Interviewer: The starting design is a 94-residue minibinder against a DUF3052 domain-containing protein from Bacteroidota.

The target sequence is: MSKPLYLKMGIKEGCKVAVIHPPEDFATFFSNVPFEITWSEDPSEANLVHFFPKNISNLEEKLFVLQDQIDKEGMIWVSWFKKASKIPTDIDEDIIRDTALNLKLVDVKVCSVSDQYSALKLVIRKHLR

The starting binder is: GEEEEEEEDEEEIEEEQRKVIKFLYKQMRKLLKLKKKKKGASKKEKKEIKAKERYTMRSFARALEWFIELYGEDESNKKVIKKFLKFEKKFESQ

Modelled complex:
């Protein structure tokens, strides 16, 4: 059996999760969670931010802000459309990684979110935490 | 326990350094490729290539600034930092 998404993303009981630009089917990603996820509208109060960038400009602008908003020990998962989804996008893993490396962030791992989305986990560099 | 946590932190820092060094080399190779491509390009293509060069150089310079700030006191990085700084100065002088 495949590992449920919340485990892959490191969502634990008591974790506060903020979501930016969630897709319409977002709620379906977390059907197997054995506890209630605490949702937050403020990234500065979240342990984990799940971000769905609209385009490259949105990706760059939002990550620039998020790197200073999120808790130093928190994480940012950035999602993009898989090539298999065949949905047009100018965002891929390399662009997200490059954007992070131009900031004080670093990529640590990738996971599948759904049939249509992958996500890349970003964290603040260890020296700054 | 505590020894495992410290070892994981050191591995994490080494992994980060390696990723940033790889990124800096990637930007260097991109800049060299753009410079070569520019020599054979039309005036319209040269304008587009120059825009990509400016963006890529800015990306390189910022990533290098962070790399020096975060990892510059590590003696093992002295040679690579000198290489990146020399490249930056040489490329900007053209």
């Amino acid at each position: 059996m495949s590992k449920p998404l919340y485990l892959k993303m490191g969502i634990k009981e008591g974790c506060k999760v903020a979501v930016i630009h969630p897709p319409e089917d977002f709620a379906t990603f977390f059907s197997n969670v054995p506890f209630e996820i605490t949702w937050s509208e403020d990234p500065s109060e979240a342990n984990l931010v799940h971000f769905f960038p609209k385009n490259i400009s949105n990706l760059e602008e939002k990550l620039f802000v998020l790197q200073d908003q999120i808790d130093k020990e928190g994480m940012i998962w950035v999602s993009w459309f898989k090539k298999a989804s065949k949905i047009p996008t100018d965002i891929d893993e390399d662009i997200i990684r490059d954007t992070a490396l131009n900031l004080k962030l670093v990529d640590v791992k990738v996971c599948s979110v759904s049939d249509q989305y992958s996500a890349l986990k970003l964290v603040i560099r260890k020296h700054l935490r | 326990g505590e020894e495992e946590e410290e070892e994981e932190d050191e591995e994490e820092i080494e992994e980060e350094q390696r990723k940033v060094i790889k990124f800096l080399y990637k930007q260097m190779r991109k800049l060299l490729k753009l410079k070569k491509k520019k020599k054979g390009a039309s005036k319209k293509e040269k304008k587009e290539i120059k825009a990509k060069e400016r963006y890529t150089m800015r990306s390189f310079a910022r990533a290098l600034e962070w790399f020096i700030e975060l990892y510059g006191e590590d003696e093992s990085n002295k040679k690579v930092i000198k290489k990146f700084l020399k490249f930056e100065k040489k490329f900007e002088s053209q």

How does it sit?

Designer: On the binder's first helix, Asp9, Glu12, Ile13 and Glu16 gather around target Lys126, while Lys19, Phe23 and Lys26 reach the target's Asp98 to Asp107 stretch. The second helix contributes Tyr55, Ser59, Trp66, Leu70 and Tyr71. All structures and effects on binding here are computed, not measured.

Interviewer: L70H: good idea or bad idea for binding?

Designer: Bad idea; predicted binding drops. Binder Leu70 rests against target Arg125, His127 and Leu128, and its backbone hydrogen-bonds to His127. Histidine touches and hydrogen-bonds to His127 alone, so the narrower packing probably costs it, despite new salt bridges elsewhere.

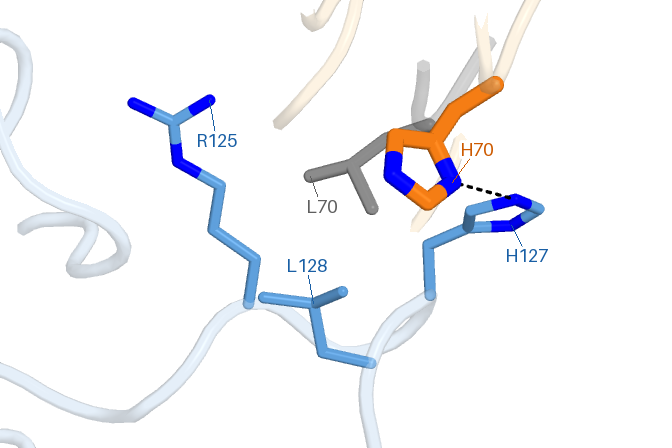
L70H beside target Arg125, His127 and Leu128, with the old side chain gray, the new one orange and target residues blue. Throughout, dashed lines are the polar contacts of just the one model drawn; the text follows the consensus of the predictions, so the two can differ.

Interviewer: Would L70E bind better or worse than the working design?

Designer: Far worse, by prediction. This candidate has no reliable placement on the target. Presumably a charged carboxylate cannot replace leucine's nonpolar packing.

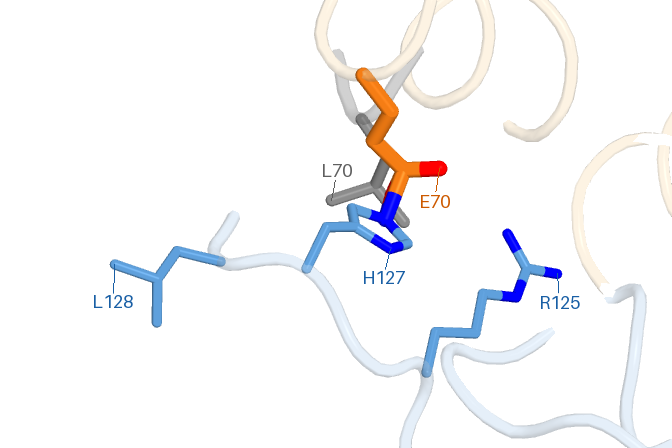
L70E with target Arg125, His127 and Leu128.

Interviewer: Is the R54A candidate a stronger binder?

Designer: No, it is predicted to be equivalent. Neither arginine nor alanine at this second-helix position keeps a steady hold on the target, which fits the result. The starting sequence remains the working design.

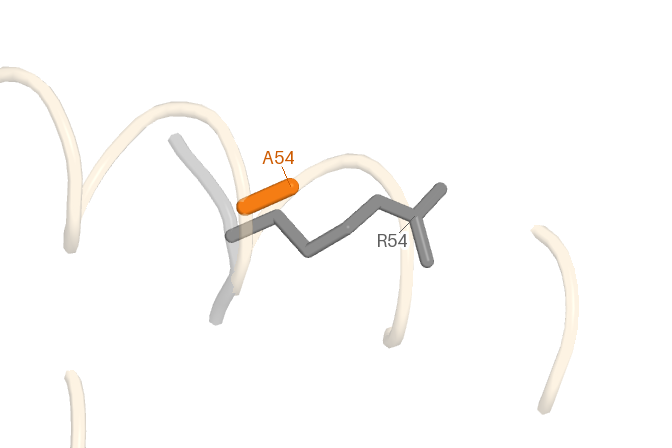
R54A, with no target residue near enough to draw.

Interviewer: Is E12Q a good idea?

Designer: A bad one; computed binding falls sharply. Binder Glu12 lies against target Lys126 and forms a salt bridge with Arg129. Glutamine has a similar shape but no charge, and the complex becomes uncertain, suggesting that the charge matters.

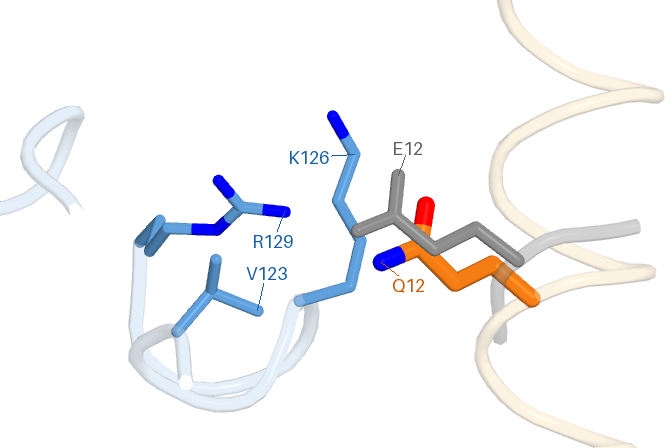
E12Q with target Val123, Lys126 and Arg129.

Interviewer: Would E16Y bind better or worse?

Designer: Much worse, as modelled. Binder Glu16 nestles among target Val106, Arg125 and Lys126, hydrogen-bonds to the Lys126 backbone and pairs with Arg129. Tyrosine yields no dependable arrangement, perhaps because a neutral ring cannot reproduce those polar links.

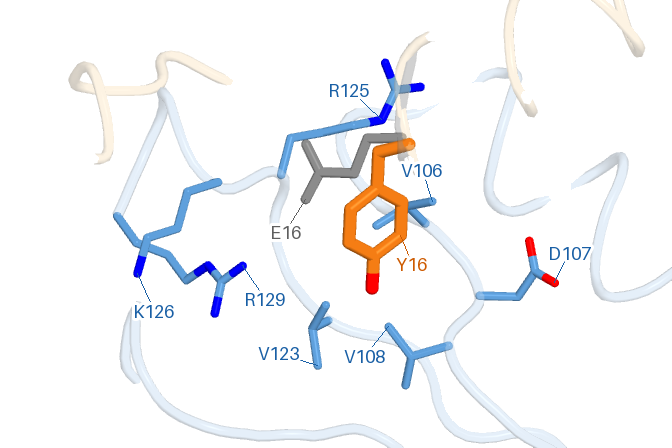
E16Y laid onto the earlier design's pose, near target Val106, Arg125, Lys126 and Arg129.

Interviewer: Is Y55K stronger than the working design?

Designer: Yes, it is predicted to be stronger. Binder Tyr55 hydrogen-bonds to target Glu60, whereas lysine only grazes it. A positive charge near that acid may help, though the contacts alone don't explain the gain. Y55K joins the working design.

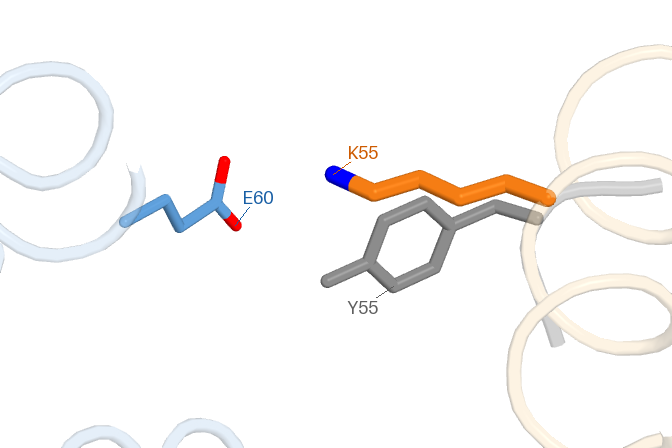
Y55K with target Glu60.

Interviewer: And W66Q, good idea or bad?

Designer: Neither, really; predicted binding holds steady. In the working design, Trp66 leans on target Lys104. Glutamine keeps that contact and adds hydrogen bonds to target Arg125 and the Leu103 backbone. These may merely offset losing the large ring. The mutation is not kept.

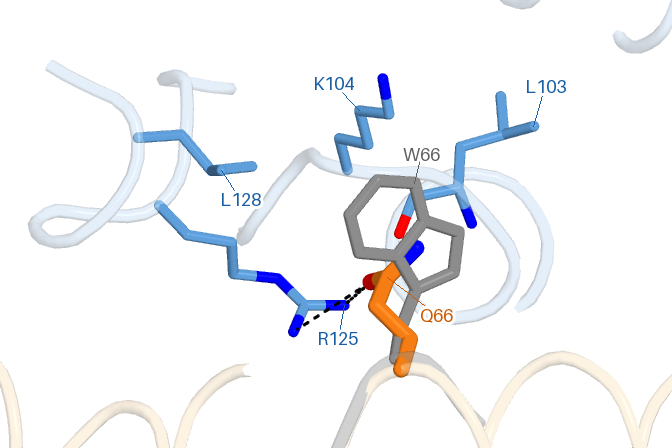
W66Q with target Leu103, Lys104, Arg125 and Leu128.

Interviewer: Does E16S come out better or worse?

Designer: Far worse in predicted binding, with no trustworthy docking. Serine is probably too short for glutamate's hydrogen bond to the target Lys126 backbone, and it offers Arg129 no charge. Small and large replacements both fare badly, so crowding alone is an unlikely explanation.

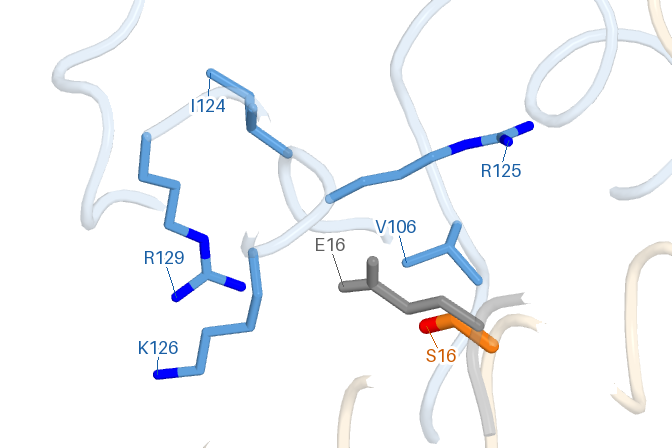
E16S with target Val106, Ile124, Arg125, Lys126 and Arg129.

Interviewer: Does I13Q make a stronger binder?

Designer: No, a much weaker one is expected. Binder Ile13 sits against target Lys126 and His127, and with glutamine the binder's position is unresolved. That surface seems to prefer a branched, nonpolar partner to a flexible amide.

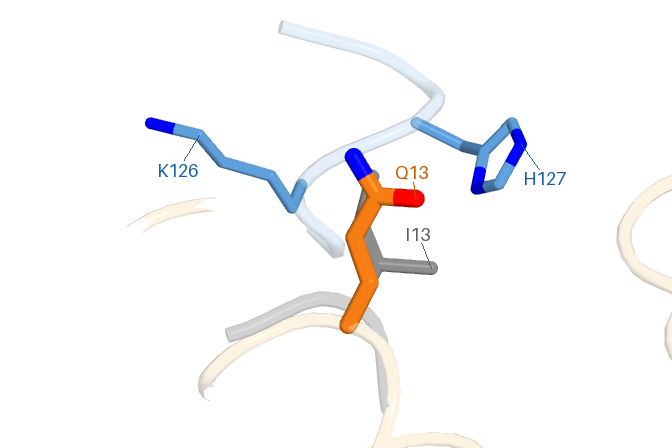
I13Q with target Lys126 and His127.

Interviewer: E12A: good or bad for binding?

Designer: Bad; predicted binding drops steeply. Alanine gives up the contacts with target Lys126 and Arg129. Binder Glu16 also loses its salt bridge to Arg129, and binder Leu70 slips off target Arg125, so Glu12 may steady the surrounding interface.

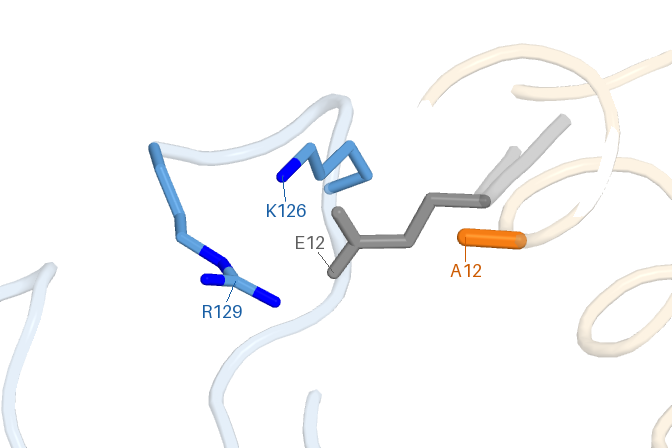
E12A with target Lys126 and Arg129.

Interviewer: Would K38R and W66N together bind better or worse?

Designer: Better, the prediction says. Binder position 38, on the first helix, has no lasting target contact before or after, and Asn66 touches target Lys104 as tryptophan does. Elsewhere, binder Lys19 now meets target Leu101, binder Glu69 forms a salt bridge with Lys104, and binder Tyr71 hydrogen-bonds to target Arg125. These additions may explain the gain, but neither mutation can be credited alone. Both enter the working design.

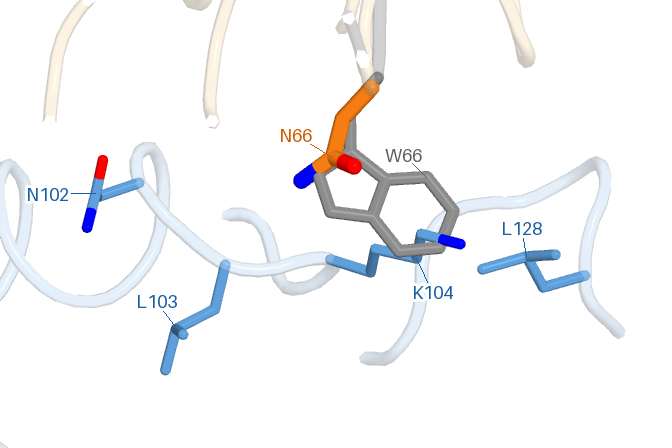
W66N with target Asn102, Leu103, Lys104 and Leu128.

Interviewer: Is a candidate with E16P and R62K stronger?

Designer: No, it is modelled as far weaker, with no settled binding position. Proline removes binder Glu16's carboxylate and may distort the first helix, while lysine replaces second-helix Arg62, which touches target Asn102. Earlier results make E16P the likelier cause, but the effects aren't separated.

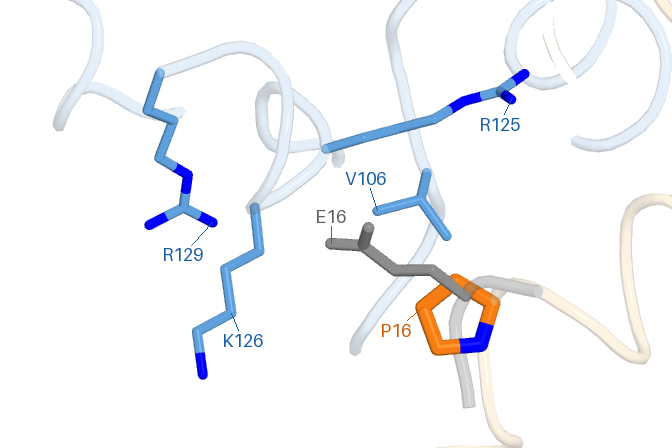
E16P with target Val106, Arg125, Lys126 and Arg129.

Interviewer: What about S59D, good idea or bad?

Designer: Bad; expected affinity falls a long way. Binder Ser59 hydrogen-bonds to target Asn102, and with aspartate no convincing complex emerges. The nearby target acids Glu60 and Asp98 may repel the added negative charge.

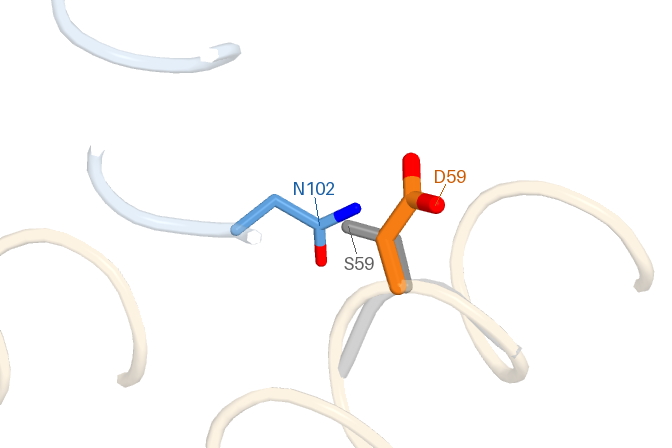
S59D laid onto the earlier design's pose, with target Asn102.

Interviewer: Would E12K be better or worse than the working design?

Designer: Far worse, as computed. Lysine loses glutamate's contacts with target Lys126 and Arg129, plausibly through charge repulsion. Binder Glu16's salt bridge to Arg129 goes too, and binder Asn66 and Glu69 let go of target Lys104. All the replacements at position 12 point to a need for negative charge.

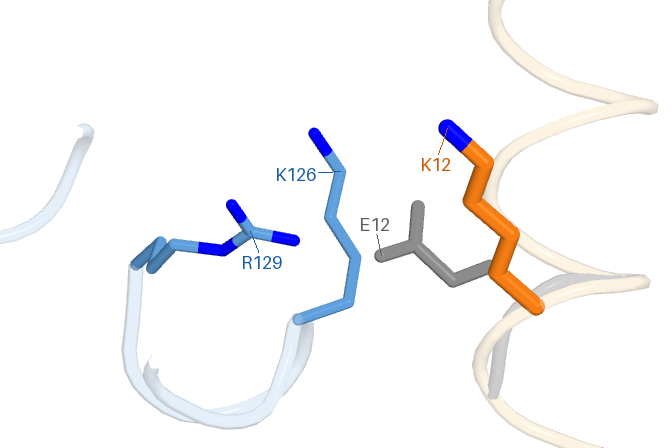
E12K with target Lys126 and Arg129.

Interviewer: Is L70R a stronger binder?

Designer: No, it is predicted to be much weaker, and its placement is unclear. Arginine would bring positive charge beside target Arg125. Taken with histidine and glutamate, it suggests that leucine's nonpolar fit against target Arg125, His127 and Leu128 is what counts.

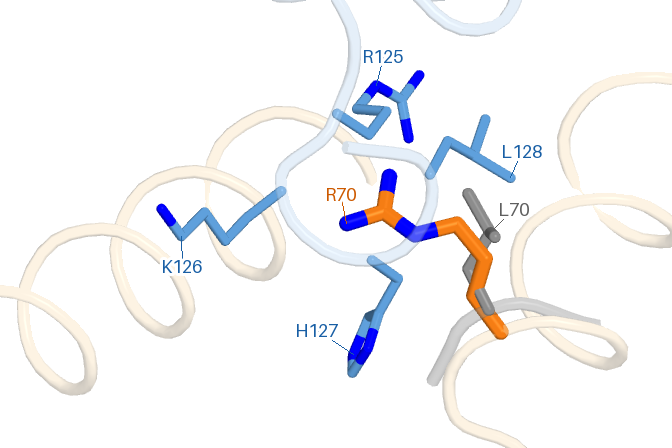
L70R laid onto the earlier design's pose, with target Arg125, Lys126, His127 and Leu128.

Interviewer: S59W: good idea or bad idea?

Designer: Good idea; predicted affinity rises. Serine's hydrogen bond to target Asn102 gives way to a broad ring lying across target Glu60, Asp98, Thr99 and Asn102. Binder Arg62 also gains contact with target Leu103. Tryptophan likely helps by covering more surface without aspartate's charge, and it is carried forward.

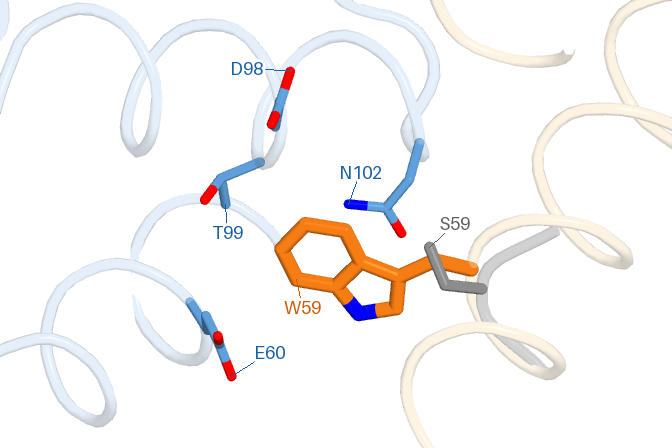
S59W with target Glu60, Asp98, Thr99 and Asn102.

Interviewer: Which design is best overall?

Designer: The one carrying K38R, Y55K, S59W and W66N. It is predicted to bind far better than the start, with a confidently modelled interface in which binder Lys55 forms a salt bridge with target Glu60.

Its sequence is: GEEEEEEEDEEEIEEEQRKVIKFLYKQMRKLLKLKKKRKGASKKEKKEIKAKERKTMRWFARALENFIELYGEDESNKKVIKKFLKFEKKFESQ

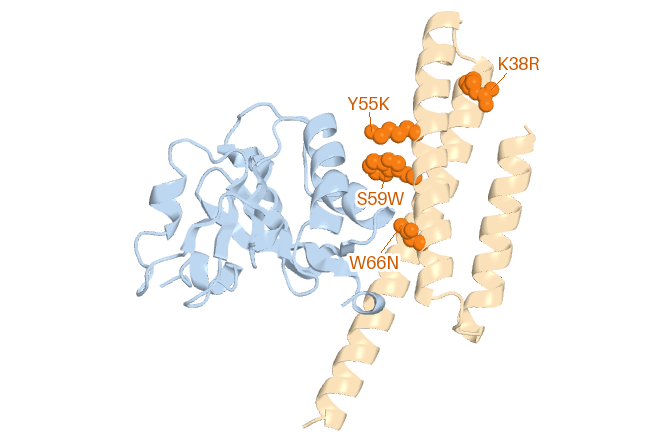
The whole final complex, with the target pale blue, the binder pale orange and side chains that differ from the start as orange spheres.

Interviewer: So what does this target want from a binder?

Designer: The predictions favor a close hold on the target's Arg125 to Arg129 segment: glutamates at binder positions 12 and 16 to pair with Arg129, and nonpolar Ile13 and Leu70 around His127. Near target Glu60 and Asp98, they favor lysine at binder position 55 and a broad, uncharged ring at 59. Binder position 66 needs no aromatic ring, since an amide also serves beside target Lys104. Binder Asp9, Lys19, Phe23 and Lys26 contact the target in both the starting and final designs, though no mutation tests them.

The predictions argue against removing the acid at binder position 12 or 16, putting polar or charged side chains at 13 or 70, and adding negative charge at 59.